# Designing a minibinder for a dinitrogenase iron-molybdenum cofactor biosynthesis protein from Bacillota

Target sequence: MKIAVTAQGPTLDSAIDPRFGRCRYLILADTLANDWTAIPNPVLGEPGGAGIAMAQRLAQEKVEALITGNVGPNAARALSAGGIPVYIAGGGTVRQALGDFREGRLAAASGPTVSAHSGT

Starting binder: SYLKILKILYQLFKDDPKLLKHYERFRDNVLKDPDMSRKDFLRNFLILMVALIAADNGDDDDDDDADEDNQ

Here is the predicted structure of the unmutated complex.
Amino acid sequence: MKIAVTAQGPTLDSAIDPRFGRCRYLILADTLANDWTAIPNPVLGEPGGAGIAMAQRLAQEKVEALITGNVGPNAARALSAGGIPVYIAGGGTVRQALGDFREGRLAAASGPTVSAHSGT
Amino acid sequence: SYLKILKILYQLFKDDPKLLKHYERFRDNVLKDPDMSRKDFLRNFLILMVALIAADNGDDDDDDDADEDNQ
């Protein structure tokens, strides 16, 4: 399974970057091959449309799930259109987030990630 | 046949520089994957349509991570 994680640095021990379109690095992990790669954000510096552009890159990479801290409304729409579920990591390292994902501990996002309330 | 579709889609995106950038990314994704399945093409196409719809709705800032005021 190919999983994308937004990160502050180019390794699994890097901190999660909570920004999707403006993250520093994109970590691409393959759980079947048990390997990973890192790329600098390919759209960093774009004046607008970064979330949609990142969704386009995830589709190019055949990503099946995204782990990040936040997504805005246009990114959420694009990821949904691309069939890419989004999971929210509250912090920690990329390695921790991948472990939490495998254990089913990450909450899935169904839209923009800022919710006023979760009453339960 | 994807080449004919790329030519048609270009006409929808060519007049807005921001949209044209999204079209070019879509085009490159299609051209880089010569064995692209219909499912993967549709996935890429639907993402591109989100860009078109966002521009038509008059979104001033389609940078989704610039959420400085998100209640």

All structures here are computed rather than measured, as is every judgment that a mutation helps, harms or preserves binding.

## Step 1

Problem: How do Leu46Ile and Leu48Lys, both in the binder's helix 3, affect the starting design?

Solution: The variant underperforms severely in silico, and no reliable complex emerges. In the starting design, Leu46 rests against target Ala81, while Leu48 only grazes Gln56. A β-branched residue or a new charge might disturb the helix, but without a structure the cause stays open. Both mutations are dropped.

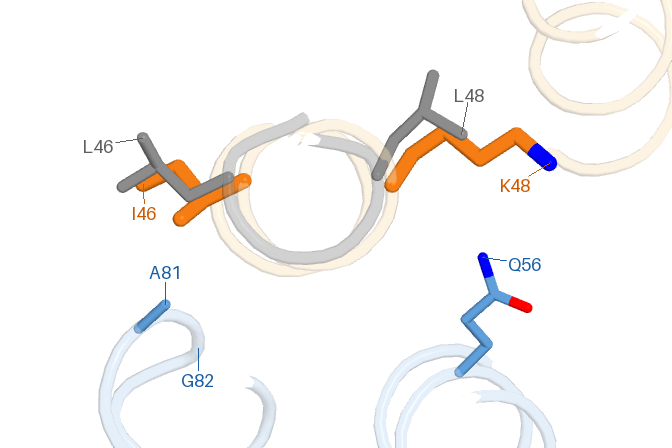
Leu46Ile and Leu48Lys with target Gln56, Ala81 and Gly82; old side chains are gray, new ones orange and target residues blue. The close-ups each come from a single predicted structure, whose polar contacts are dashed; the text follows the consensus of the predictions, so the two can differ.

## Step 2

Problem: What follows from His22Phe in binder helix 2, together with Ala66Asp in the tail?

Solution: The pair is predicted to strengthen binding and gives the new working design. Like histidine, Phe22 lies against target Gly49, Ile52 and Ala53 and keeps a backbone hydrogen bond with Gln56. The histidine's additional bond to Gln56 disappears, as does the salt bridge from binder Lys21 to target Glu46. Position 66 makes no lasting contact either way, so a nonpolar ring on a nonpolar patch is the likelier explanation, though it is not tested alone.

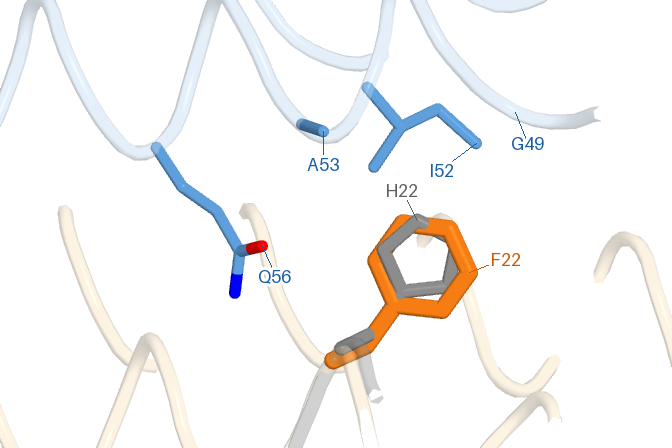
His22Phe with target Gly49, Ile52, Ala53 and Gln56.

## Step 3

Problem: How does the working design respond to Phe22Arg and, in helix 3, Arg43Asp?

Solution: The variant comes out far behind in the prediction and is discarded. Arg22 forms a salt bridge with target Glu46 and hydrogen bonds to the Gly48 and Gly49 backbone, but gives up the ring's packing. Asp43 still touches target Gly82 without arginine's hydrogen bond. The binder shifts, and its Val50 leaves target Ile52. The new polar contacts apparently cannot repay these losses.

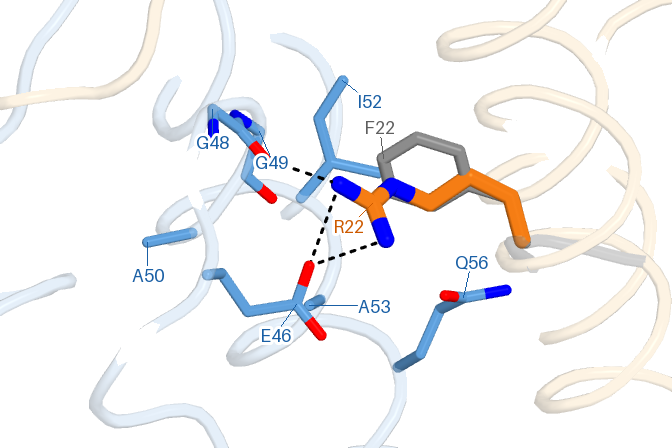
Phe22Arg with target Glu46, Gly48, Gly49, Ile52, Ala53 and Gln56.

## Step 4

Problem: What happens when helix 2 takes two glutamines, Phe26Gln and Asn29Gln?

Solution: This is a much poorer predicted binder, so neither mutation stays. Position 26 has only glancing target contact before and after. The longer Gln29 still meets target Gln60 but loses asparagine's hydrogen bond to the Gln56 backbone. Binder Arg25 gains hydrogen bonds, yet Phe22, Arg25 and Ile47 each lose some packing, which suggests a looser fit.

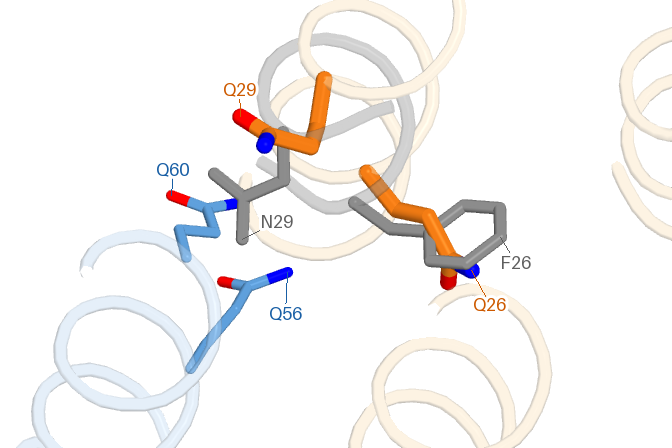
Asn29Gln and Phe26Gln with target Gln56 and Gln60.

## Step 5

Problem: Where do Phe22Ser and Asn29Phe, both in helix 2, leave the design?

Solution: They are computed to be highly unfavorable and are set aside. Ser22 retains the backbone hydrogen bond with target Gln56 but seems too small to cover Gly49, Ile52 and Ala53. Phe29 touches target Gln60, but its ring cannot replace asparagine's hydrogen bond. The binder also moves, breaking the salt bridge between its Asp33 and target Lys62.

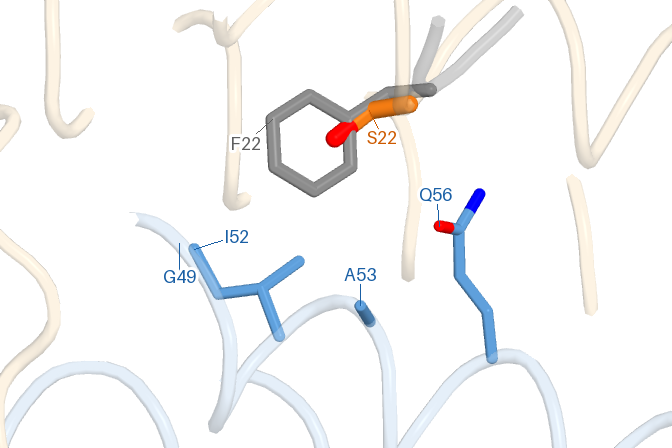
Phe22Ser with target Gly49, Ile52, Ala53 and Gln56.

## Step 6

Problem: What is the effect of Lys21Arg in helix 2 with Asp60Leu in the tail?

Solution: The variant outperforms the working design in silico and replaces it. Lys21 had only brushed target Glu46, whereas in the adjusted pose Arg21 forms a salt bridge with it and leans on Pro47. Arginine's long reach and broad charged tip plausibly suit this loop. Asp60 had no stable contact, and Leu60 lightly touches target Gly48, Gly49 and Ile52. Either mutation could contribute.

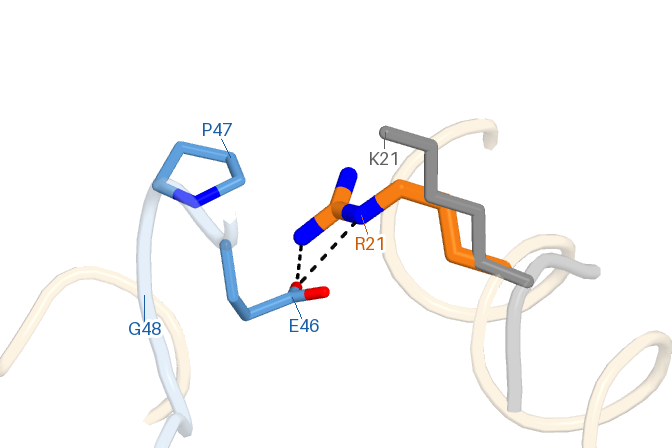
Lys21Arg with target Glu46, Pro47 and Gly48.

## Step 7

Problem: How do the neighboring mutations Val50Met and Ala51Ile fare in helix 3?

Solution: They are predicted to weaken binding greatly and are not kept. Met50 holds valine's contacts with target Arg77 and Ala78 but loses Ile52. Ile51 presses on target Ile52 and Gln56, where alanine only skimmed Ile52. The added bulk may push the binder out of place: despite new contacts elsewhere, its Phe22 and Arg25 lose some packing and Asn29 loses its hydrogen bond.

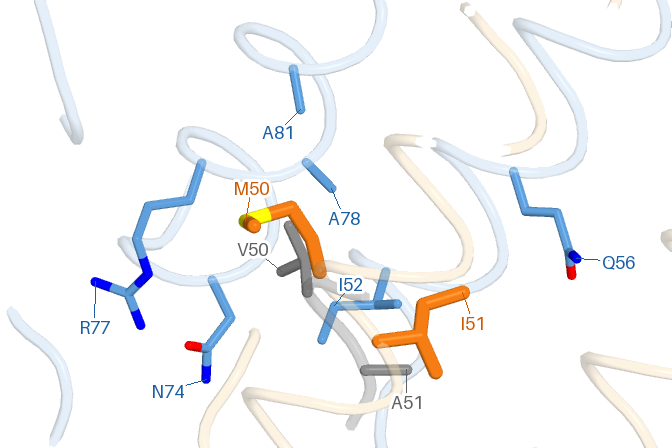
Val50Met and Ala51Ile with target Ile52, Gln56, Arg77 and Ala78.

## Step 8

Problem: What comes of removing two acidic side chains from the tail with Asp61Gly and Glu68Ala?

Solution: Predicted binding is essentially unchanged, and the working design stays. Neither original residue holds the target steadily. Although the pose moves, Gly61 merely grazes target Pro47 and Gly48, and Ala68 remains free. These two charges appear dispensable.

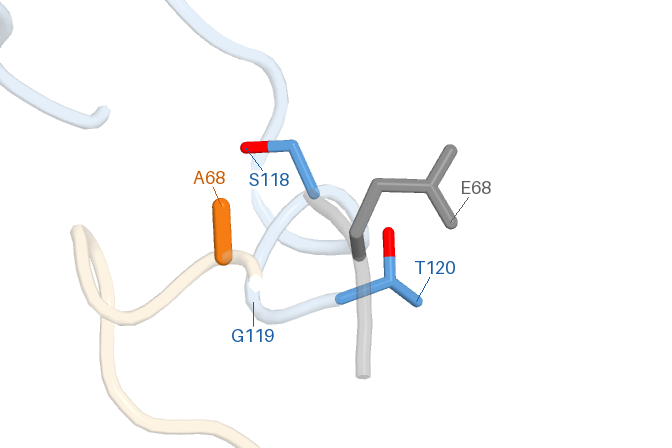
Glu68Ala with target Ser118, Gly119 and Thr120, the old binder superimposed on the new pose.

## Step 9

Problem: How does Ile47Asn in helix 3 perform alongside Asn70Gly near the C-terminus?

Solution: The design falls far behind in the prediction, and both mutations are dropped. Ile47 nestles among target Ala55, Gln56, Ala78 and Gly82. The polar Asn47 touches this largely nonpolar surface only lightly, and binder Leu46 loses its hold on target Ala81. Gly70 gives up just a faint contact with target His117, so position 47 is the likelier cause.

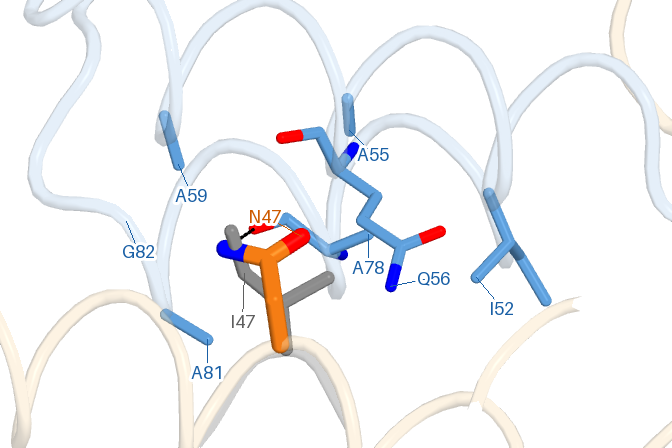
Ile47Asn with target Ile52, Ala55, Gln56, Ala78, Ala81 and Gly82.

## Step 10

Problem: What do Arg21Leu in helix 2 and Asp59Asn in the tail do together?

Solution: The result is a poorer predicted binder and is not adopted. Leu21 loses both the salt bridge to target Glu46 and the packing on Pro47. Asn59 gains a backbone hydrogen bond with target Asn74, which aspartate only brushed, but this seems insufficient compensation. The result fits a useful role for Arg21 in step 6.

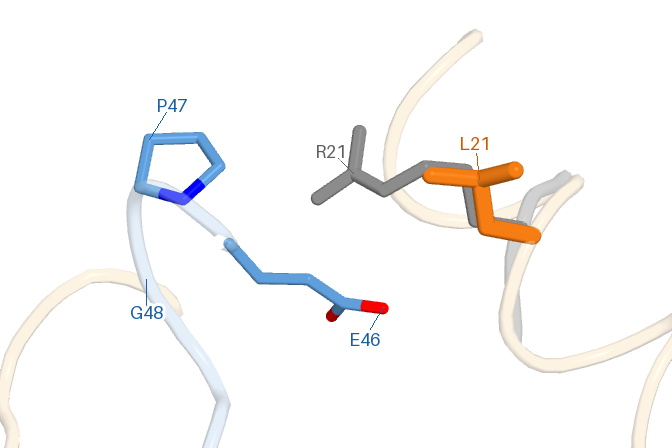
Arg21Leu with target Glu46, Pro47 and Gly48.

## Step 11

Problem: Each adds a little bulk, so how do Phe26Tyr and Ala51Val compare with the working design?

Solution: The pair underperforms in silico and is discarded. Tyr26 skims target Gln56 just as phenylalanine does, and Val51 packs against target Ile52 more fully than alanine. These contacts do not explain the decline, though valine's lower helix propensity might contribute.

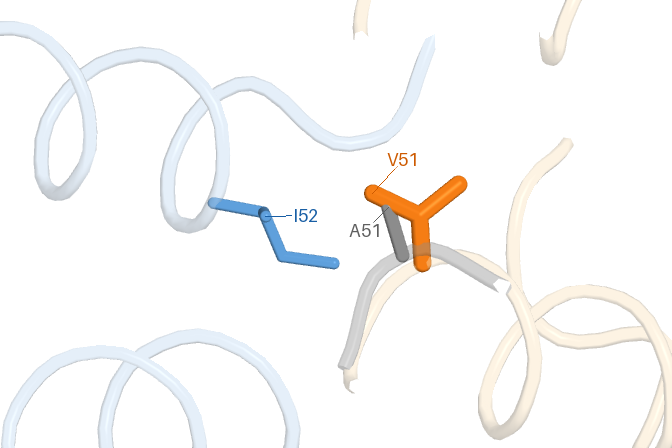
Ala51Val with target Ile52.

## Step 12

Problem: What if the same positions receive Phe26Arg and Ala51Leu?

Solution: The combination is computed to be strongly unfavorable, with no dependable pose, and the working design stands. Phe26 and Ala51 make only slight contact with target Gln56 and Ile52, respectively. They may matter for the binder's own fold or for close spacing against the target, but there are no new contacts to check this against.

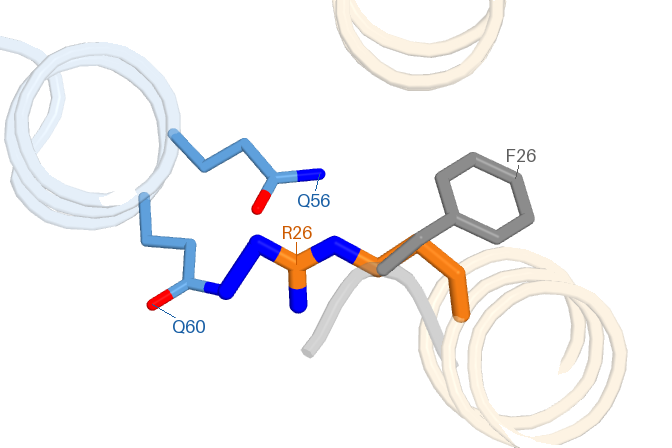
Phe26Arg with target Gln56 and Gln60.

## Step 13

Problem: How does helix 3 respond to the ring-bearing side chains of Arg43His and Ile47Tyr?

Solution: Binding is predicted to weaken sharply, so neither is kept. His43 loses arginine's hydrogen bond and packing at target Gly82. Tyr47 still meets target Ala55, Gln56 and Ala78, but not Gly82. The binder shifts, and although its Asp65 now pairs with target Arg22, its Arg21 parts from target Glu46. Tyrosine may be too large for the site isoleucine fills.

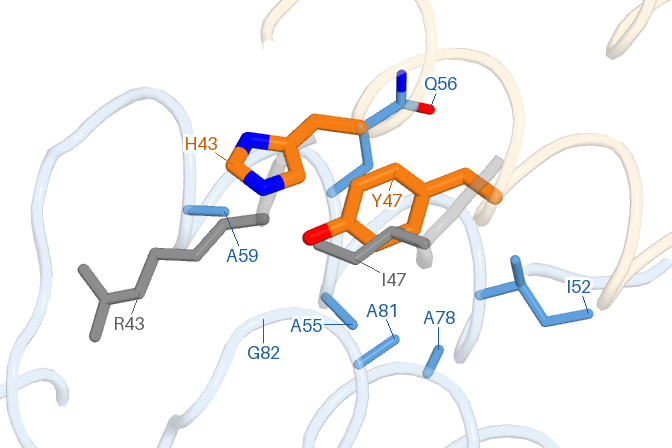
Ile47Tyr and Arg43His with target Ala55, Gln56, Ala78 and Gly82.

## Step 14

Problem: What results from Ala51Gly in helix 3 and Asp64Gln in the tail?

Solution: The variant comes out behind in the prediction and is set aside. In the working design, Asp64 lies against target Asn74 and hydrogen bonds to its backbone, while Gln64 only brushes Pro73. Gly51 keeps alanine's faint contact with target Ile52, but glycine tends to destabilize helices. Either effect could account for the decline.

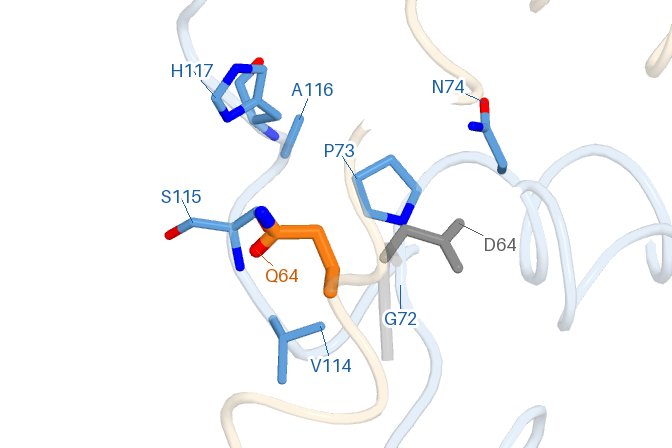
Asp64Gln with target Gly72, Pro73 and Asn74.

## Step 15

Problem: How do the charge reversal Arg43Glu and the enlargement Ala54Leu play out in helix 3?

Solution: The variant is about level with the working design in silico and does not replace it. Glu43 stays against target Gly82 without arginine's hydrogen bond. Leu54 packs on target Ile52 and Asn74, which alanine hardly reaches. A gain may offset a loss, or both may matter little. Either way, Arg43 is not indispensable, which points toward the partner mutations in steps 3 and 13.

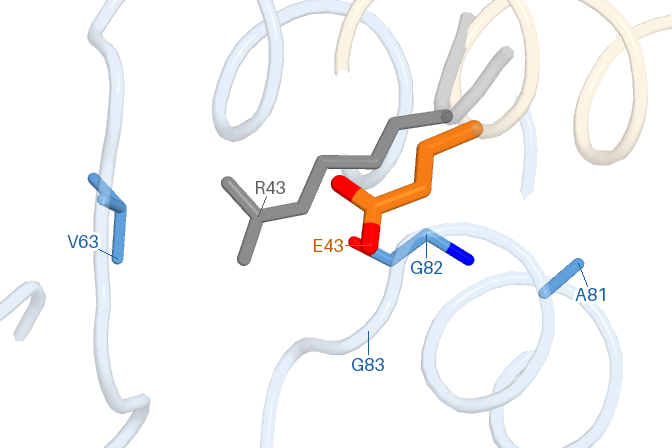
Arg43Glu with target Val63, Ala81, Gly82 and Gly83.

## Step 16

Problem: What happens with Phe22Tyr and Leu60Asp, which restores the tail's original residue?

Solution: The pair is computed to be unfavorable and is dropped. As the binder shifts, Tyr22 keeps its packing on target Ile52 and Ala53 but trades packing on Gly49 for a hydrogen bond to its backbone. Asp60 grazes target Gly49 and Asn74, losing leucine's light touch on Gly48 and Ile52. Added polarity at either position may be responsible.

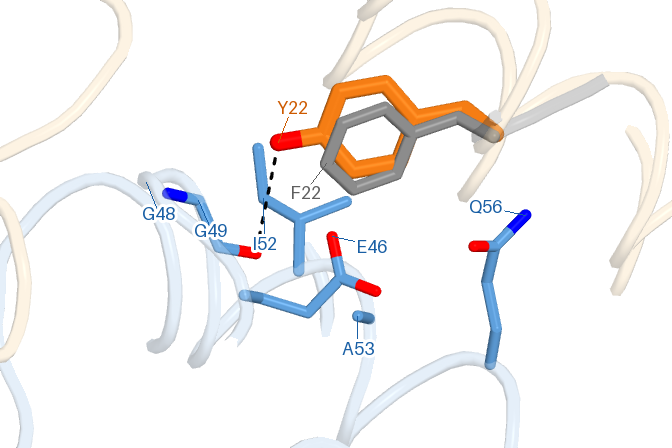
Phe22Tyr with target Gly49, Ile52, Ala53 and Gln56.

## Step 17

Problem: How does Phe22Met fare when paired with Phe26Tyr in helix 2?

Solution: The variant underperforms by a wide margin in silico and is not adopted. Met22 retains target Gly49 and Ile52 and the backbone hydrogen bond with Gln56, but loses Ala53, and the binder moves. Tyr26 again only skims target Gln56. A flexible chain may cover this patch less well than a flat ring, although Tyr26, also present in step 11, could share the cost.

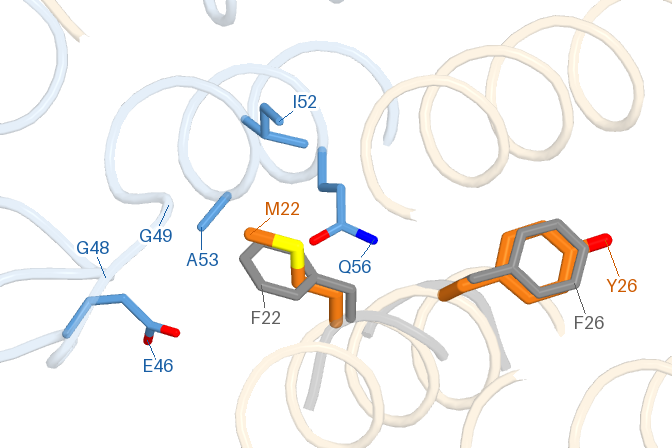
Phe22Met and Phe26Tyr with target Gly49, Ile52, Ala53 and Gln56.

## What the target wants

The best design is the one from step 6, carrying Lys21Arg, His22Phe, Asp60Leu and Ala66Asp. It is a better predicted binder than the start, with a confidently modelled interface.

Final binder: SYLKILKILYQLFKDDPKLLRFYERFRDNVLKDPDMSRKDFLRNFLILMVALIAADNGDLDDDDDDDEDNQ

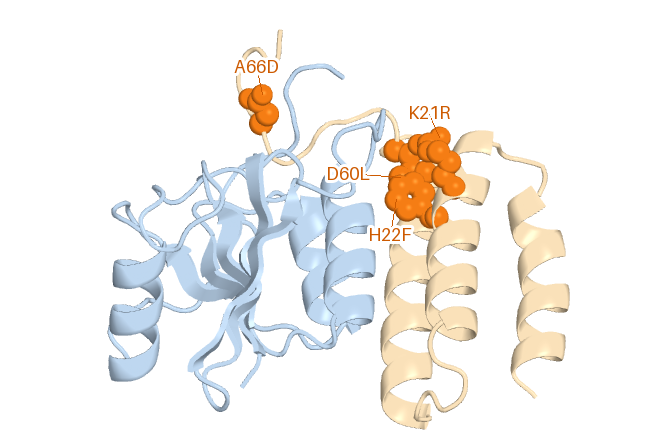
The final complex, with the target pale blue, the binder pale orange and side chains that differ from the start as orange spheres.

Because mutations come in pairs, preferences at single positions are inferences. The predictions favor a nonpolar center: binder Phe22 over target Gly49, Ile52 and Ala53, Ile47 among Ala55, Gln56, Ala78 and Gly82, Val50 against Ile52, Arg77 and Ala78, and Leu46 on Ala81.

Around that center, they favor complementary charges, with binder Arg21 and Arg25 facing target Glu46, and binder Asp33 and Asp40 facing target Lys62. Short polar side chains, Asn29 and Asp64, bond to the target backbone at Gln56 and Asn74. Binder positions 43, 54, 61 and 68 appear more tolerant.

The predictions argue against replacing the phenylalanine at binder position 22, putting a polar or bulky aromatic residue at 47, or removing the positive charge at 21. They also favor retaining binder Phe26 and Ala51: these hardly touch the target, yet every variant that alters either comes out behind.